The target was arsenate reductase from Bacteroidota.

Target sequence: MEHKKKIEMELKFIYNSNQLKEREALAYIKSLDKHVINELDVHKMNITESQLADLARKLDVEVAGLLDEEKEYYQDNLKGKDLSENDILGIIASHPEVLKTPIVSSHESATFVGSSYDFNNIDLEFSSNKGELSNPDEKDN

Starting minibinder: SMTSEEKIVKYLEKARSLLREEGDLPNALIYILRANNEIYANGGSPEARKMLKETFKEYKEEAAQ

Backbone model:
């Protein structure tokens, strides 16, 4: 069966432009694949519950895995609560700042990208190995 | 259940297949970054880290064409 002739070459970068580290991550991703980046800035654009459910599936996480537990909104309003998936989707759509970002997505899969991720060293030594630099999920927002 | 090392290798094998067999550069980058995330969170053997470096170099060579 012929599959490869119509491979979508677009990357989607989902981020919060209020966060300098996320803008820096976008710049690095653009340097790698400069012609196919589709930006989704959750600060400026609405993200729907359907798009969020699709992201969770591509990330291979439960819907609760979309929540950034280090955000003030999470700590103040969500921590310790037994929320349904539909509740969580609605909360993120209404309060996009609580979405764990940045996310890089292809047509089929997605992954989180840490804000203190040293992209310049991923090629050679990975910054986290070379002096206990932060991991991708570090909370230095 | 898989160990962290097994996850890293599986992600990089998938990335290599996407690069070599499909020409799917966007999806290959996703799997490279998943492997790197796993190494950041849990560490990786010298062999896994070498595999990541080699796979990412291959990605960049393909992306530069």
């Amino acid at each position: 069966m012929e599959h490869k002739k119509k491979i979508e070459m677009e990357l989607k970068f989902i981020y919060n432009s209020n966060q300098l580290k996320e803008r820096e991550a976008l710049a690095y991703i653009k340097s790698l694949d400069k012609h196919v980046i589709n930006e989704l800035d959750v600060h400026k654009m609405n993200i729907t519950e359907s798009q969020l459910a699709d992201l969770a599936r591509k990330l291979d996480v439960e819907v609760a895995g979309l929540l950034d537990e280090e955000k003030e909104y999470y700590q103040d309003n969500l921590k310790g609560k037994d929320l349904s998936e539909n509740d969580i989707l609605g909360i993120i759509a209404s309060h996009p700042e609580v979405l764990k970002t940045p996310i890089v997505s292809s047509h089929e899969s997605a992954t989180f990208v840490g804000s203190s991720y040293d992209f310049n060293n991923i090629d050679l030594e990975f910054s986290s190995n070379k002096g206990e630099l932060s991991n991708p999920d570090e909370k230095d927002n | 259940s898989m160990t962290s090392e097994e996850k890293i290798v599986k992600y990089l094998e998938k990335a290599r297949s996407l690069l070599r067999e499909e020409g799917d550069l966007p999806n290959a980058l996703i799997y490279i970054l998943r492997a790197n995330n796993e190494i950041y969170a849990n560490g990786g053997s010298p062999e896994a880290r070498k595999m990541l470096k080699e796979t990412f170099k291959e990605y960049k060579e393909e992306a530069a064409q």

All structures and binding outcomes described here were predicted by computation, and none was tested experimentally.

D24A with E61K in the binder produced tighter predicted binding than the starting design. Binder D24 had touched target I7 and hydrogen-bonded to target H107, but lay near the like-charged target E108. A24 had no stable contact, nor did position 61 before or after. Relief of repulsion may have helped, although neither mutation was tested alone. This mutant became the reference.

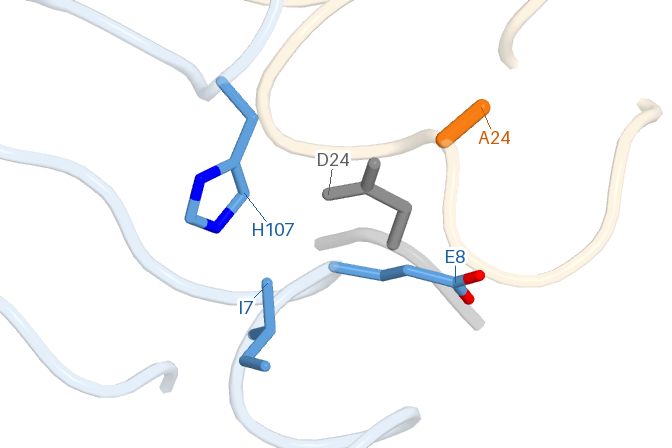
D24A beside target I7, E8 and H107, with the old side chain gray, the new one orange and target residues blue. These views use one predicted model apiece and draw its polar contacts as dashes; the discussion ignores those that don't recur across predictions.

Scoring Y31F with A64K suggested far poorer binding. Binder Y31, in helix 2, had only grazed target S109, and A64 had no lasting contact. The mutant could not be placed reliably on the target, so the loss went unexplained. The reference stood.

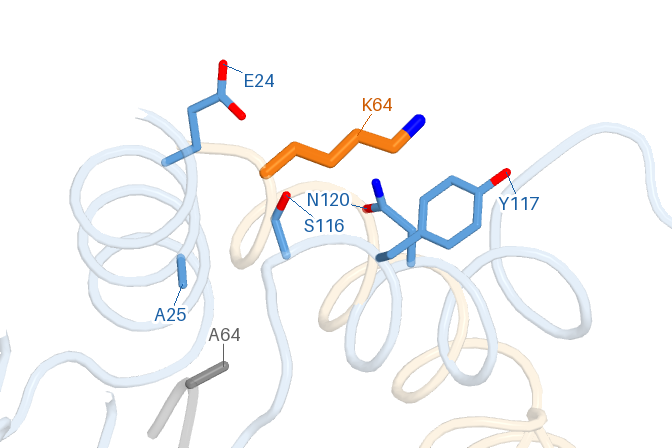
A64K, with the mutant laid onto the earlier pose, near target E24, Y117 and N120.

The A24D and N36I mutant was predicted to gain affinity and became the reference. Binder I36, in helix 2, lay against target I122 as the asparagine had, and the pose shifted so that binder L52 met target F126. Since D24 was again near target E108, the nonpolar match at position 36 seemed the likelier source of the gain.

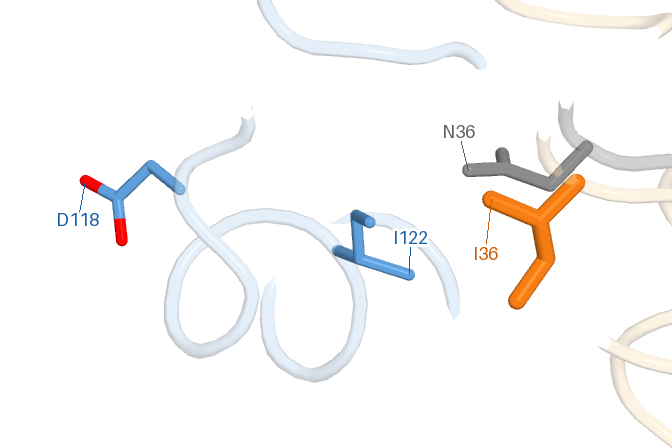
N36I beside target D118 and I122.

L33F with N37S produced much looser predicted binding than the reference and was discarded. In helix 2, binder F33 reached target I29 in place of V104 and T111. Binder N37 had hydrogen-bonded to target T111 and the F112 backbone, whereas the shorter serine bonded to target Y117. Either mutation could have weakened the hold on the target's strands.

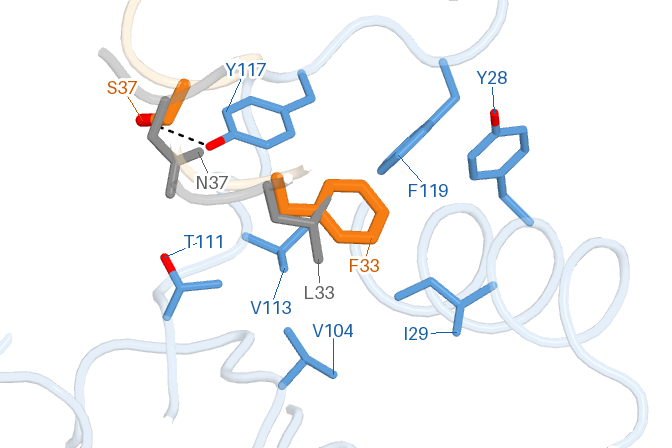
L33F and N37S among target I29, V104, T111 and Y117.

Scoring I36N with Y40R suggested far poorer binding, so the reference was kept. Binder Y40 had rested on target Y117, I122 and L133; arginine kept Y117 and formed a salt bridge with target D118. N36 still touched target I122, but the pose shifted and binder L52 left target F126. A polar amide probably suited that nonpolar patch poorly.

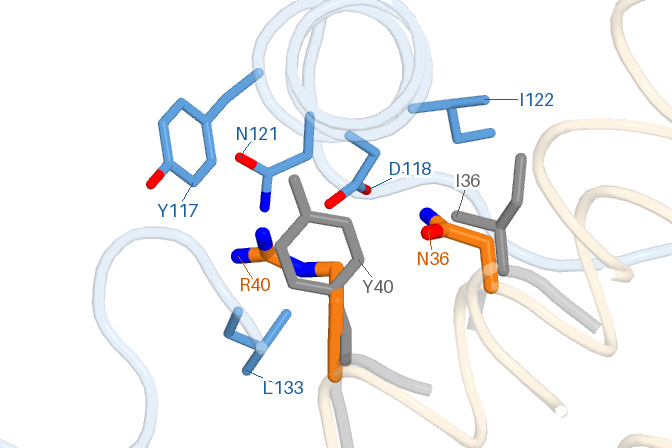
Y40R and I36N near target Y117, D118, I122 and L133.

The G23F and R34Y mutant was predicted to lose affinity and was dropped. Binder F23 only brushed target M9. Y34 kept arginine's hydrogen bond to the target A110 backbone but lost the one to the K58 backbone, while binder N27 lost its bond to target S109. These missing bonds were a plausible cause.

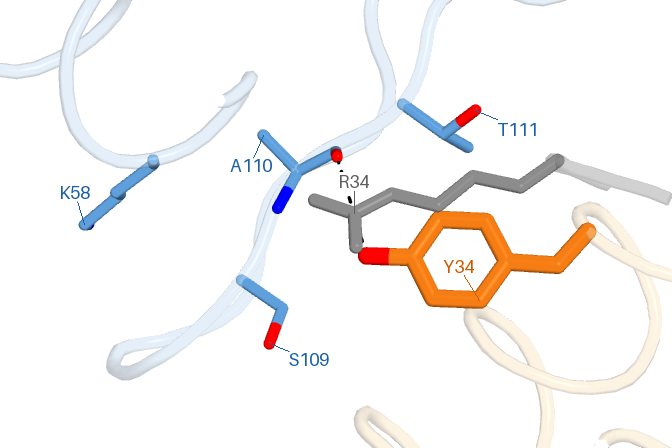
R34Y beside target K58, S109, A110 and T111.

N42H with A64E produced predicted binding equivalent to that of the reference, which was retained. Binder N42 had only skimmed target K139, as A64 had target K34, and neither replacement held a contact. Little seemed to depend on either.

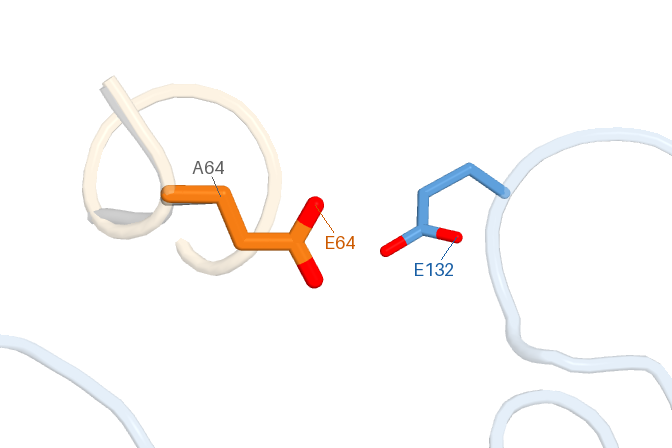
A64E near target E132, with the old binder laid onto the new pose.

Scoring L25F with L29M suggested poorer binding, and neither was kept. Binder position 25 moved from target M9 to H35, and M29 settled against target L11. Meanwhile, binder F56 and K60 in helix 3 lost target Y28 and L32, respectively, so the larger side chains may have disturbed neighbouring packing.

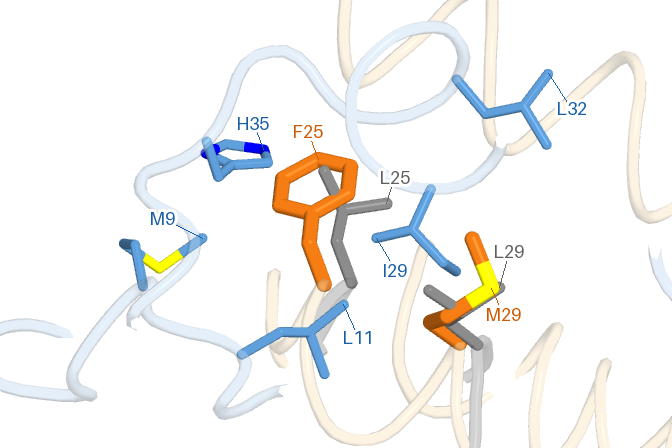
L25F and L29M among target M9, L11, L32 and H35.

The P26N and N42H mutant was expected to keep the affinity of the reference and did not replace it. Binder P26 had leaned on target M9. Asparagine instead touched target L11 and hydrogen-bonded to H35 and the E8 and E10 backbones, while binder H42 stayed free. The new bonds perhaps only repaid the cost of shedding water.

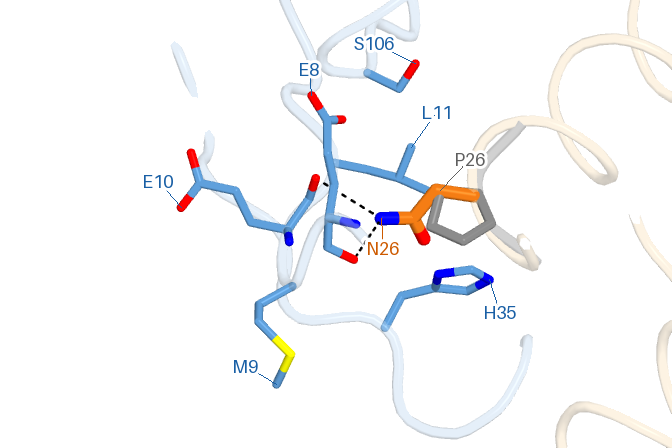
P26N among target E8, M9, E10, L11 and H35.

Y40H with R49M produced equivalent predicted binding, leaving the reference in place. Binder position 40 gave up target Y117, I122 and L133, and position 49 gave up target G131. No stable contacts replaced them, which implied that this packing was dispensable.

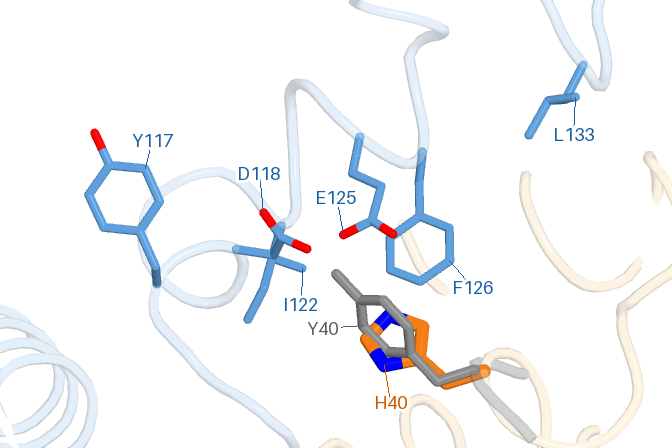
Y40H near target Y117, I122 and L133.

Scoring I36N with Y40K suggested far poorer binding, and the mutant was set aside. Binder K40 exchanged the tyrosine's packing for a salt bridge with target D118, and N36 stayed on target I122. As in the earlier I36N mutant, the pose shifted, parting binder I30, L33 and L52 from target S106, V104 and F126, respectively.

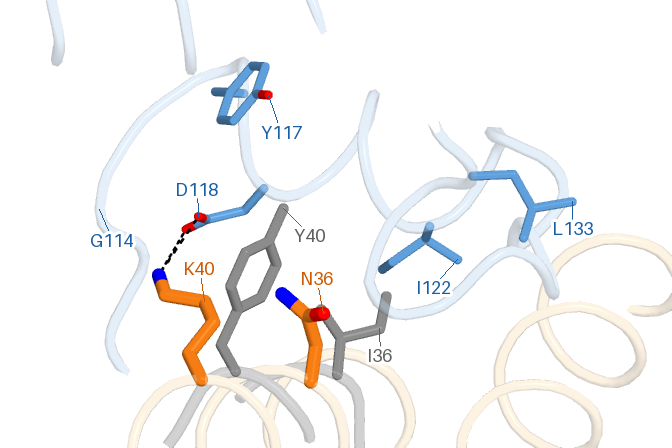
Y40K and I36N near target Y117, D118 and I122.

The L25F and I39L mutant was predicted to match the reference in affinity and was not adopted. Binder F25 left target M9 and only grazed H35, while position 39 switched from target L133 to F126. Tolerance of L25F here cast suspicion on L29M, or the combination, in the earlier loss.

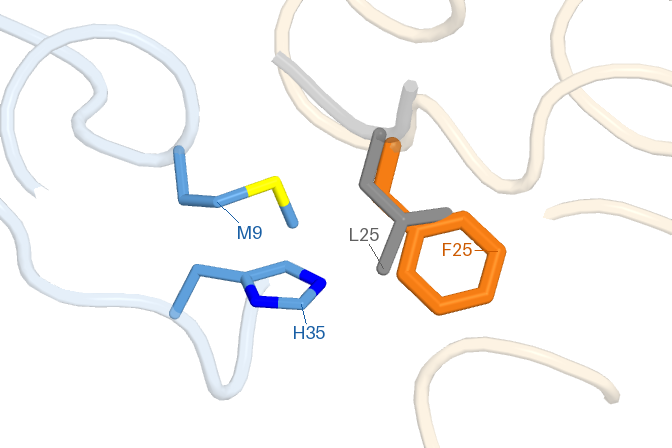
L25F beside target M9 and H35.

P26D with E54D produced looser predicted binding than the reference and was discarded. The binder took a different pose, in which D26 formed a salt bridge with target R23 instead of lying on M9 as proline had. Binder position 54 had no stable contact in either pose. The new charge may have favored a less suitable placement.

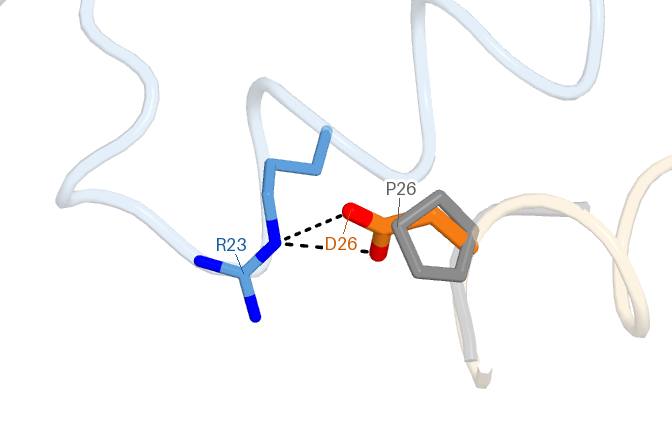
P26D beside target R23, with the old binder laid onto the new pose.

Scoring Y11H with Y40K suggested unchanged binding, so the reference stood. Binder position 11, in helix 1, held no contact before or after. K40 again traded aromatic packing for a salt bridge with target D118, and the pose shifted. With I36 present, lysine was tolerated, pointing to I36N as the earlier liability.

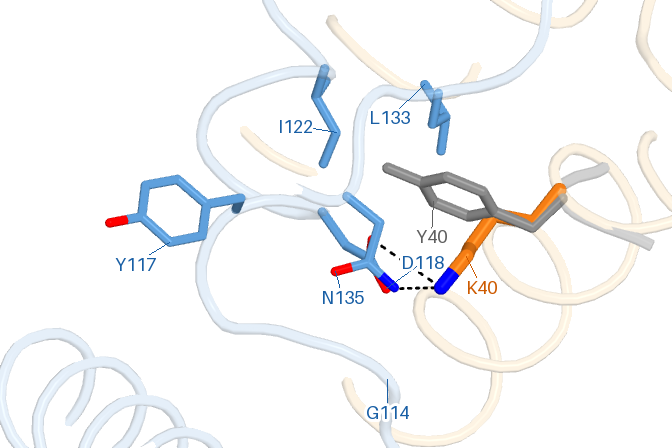
Y40K near target Y117, D118, I122 and L133.

The L25M and Y40I mutant was expected to keep the reference's affinity and was not carried forward. Binder M25 left target M9 for a faint contact with D33. I40 touched target D118 and kept I122, but lost Y117 and L133. Position 40 again appeared not to need an aromatic ring.

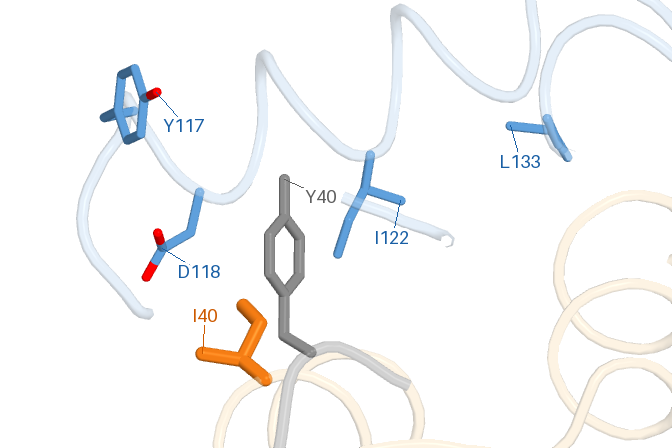
Y40I near target Y117, D118, I122 and L133.

Y40R with A63P produced tighter predicted binding and became the reference. Binder R40 kept only target I122 of the tyrosine's partners, with no salt bridge. P63 brushed target K34, where alanine had also brushed L32 and D33. Elsewhere, binder L25, P26 and L29 gained target K34, H35 and L32, respectively, although binder L33 lost target V104 and K60 lost L32. The gain may have come from this repacking, but could not be assigned to either mutation.

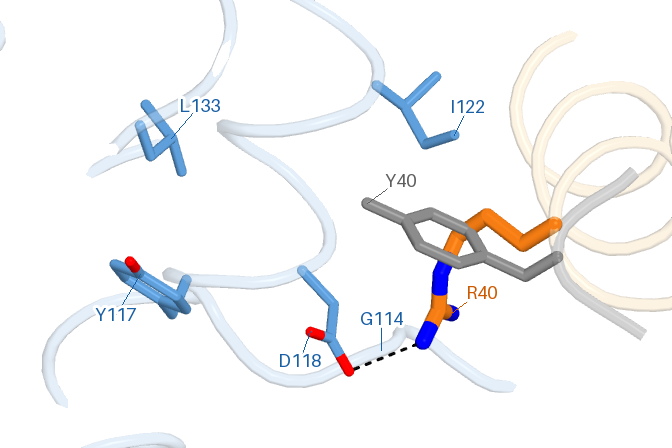
Y40R near target Y117, D118, I122 and L133.

Scoring I36N with K53R suggested poorer binding than the new reference, which was kept. Binder position 53 moved from target F126 to L124, the pose shifted, and binder L29 lost target L32. N36 still touched target I122, yet every mutant restoring this asparagine had fared worse, consistent with a need for a nonpolar side chain there.

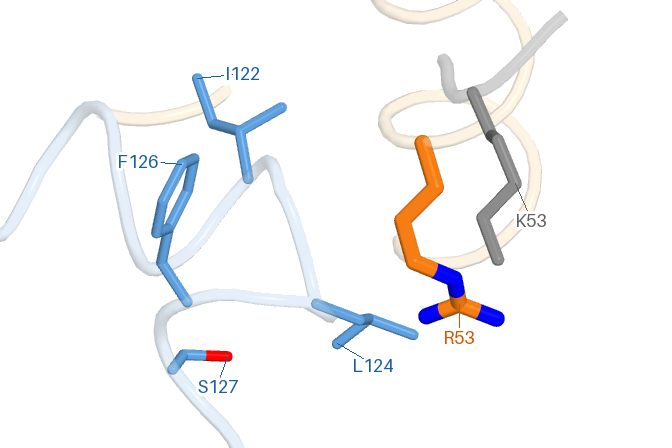
K53R near target I122, L124, F126 and S127.

The R34W and K60E mutant was predicted to lose much affinity and was dropped. Like tyrosine, binder W34 kept target A110 and T111 but lost the hydrogen bond to the K58 backbone. Binder E60 preserved a backbone hydrogen bond to target K34, while the pose shifted and binder P26 left target L11. Arginine's reach probably mattered, though the charge reversal at position 60 could also have contributed.

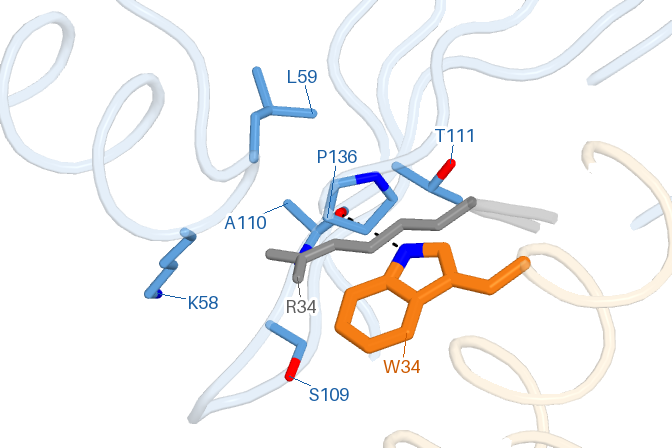
R34W beside target K58, A110 and T111.

The best design was the reference established by Y40R with A63P. It carried N36I, Y40R, E61K and A63P, had a confidently modelled interface, and was predicted to bind far better than the starting design.

Final sequence: SMTSEEKIVKYLEKARSLLREEGDLPNALIYILRAINEIRANGGSPEARKMLKETFKEYKKEPAQ

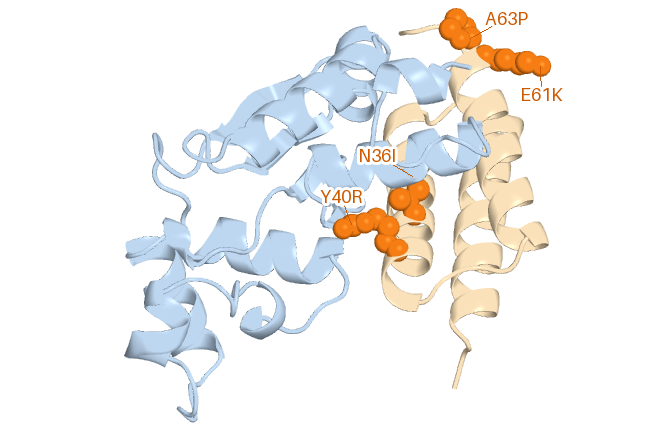
The final complex, with the target pale blue, the binder pale orange and side chains that differ from the start as orange spheres.

Against this target, the predictions favored an interface carried by binder helix 2. Aliphatic I30 and L33 covered the surface around target T111. Around them, the binder's polar side chains supplied hydrogen bonds: N27 to target S106 and S109, N37 to target T111 and the F112 backbone, and the long R34 to the target K58 and A110 backbones. The best-supported preference was for nonpolar I36 against target I122. Binder L25, P26, L29 and Y59 covered the region of target L32, K34 and H35, while binder R49, L52 and K53 lay against target F126. Binder position 40 accepted varied side chains, with arginine in the best design.

The predictions disfavored mutants with asparagine at binder position 36, an aromatic ring at 34 or aspartate at 26, as well as the pairs L33F with N37S, L25F with L29M, and Y31F with A64K. Because mutations always came in pairs, single-position preferences remained inferences. An added salt bridge or hydrogen bond did not by itself ensure tighter predicted binding.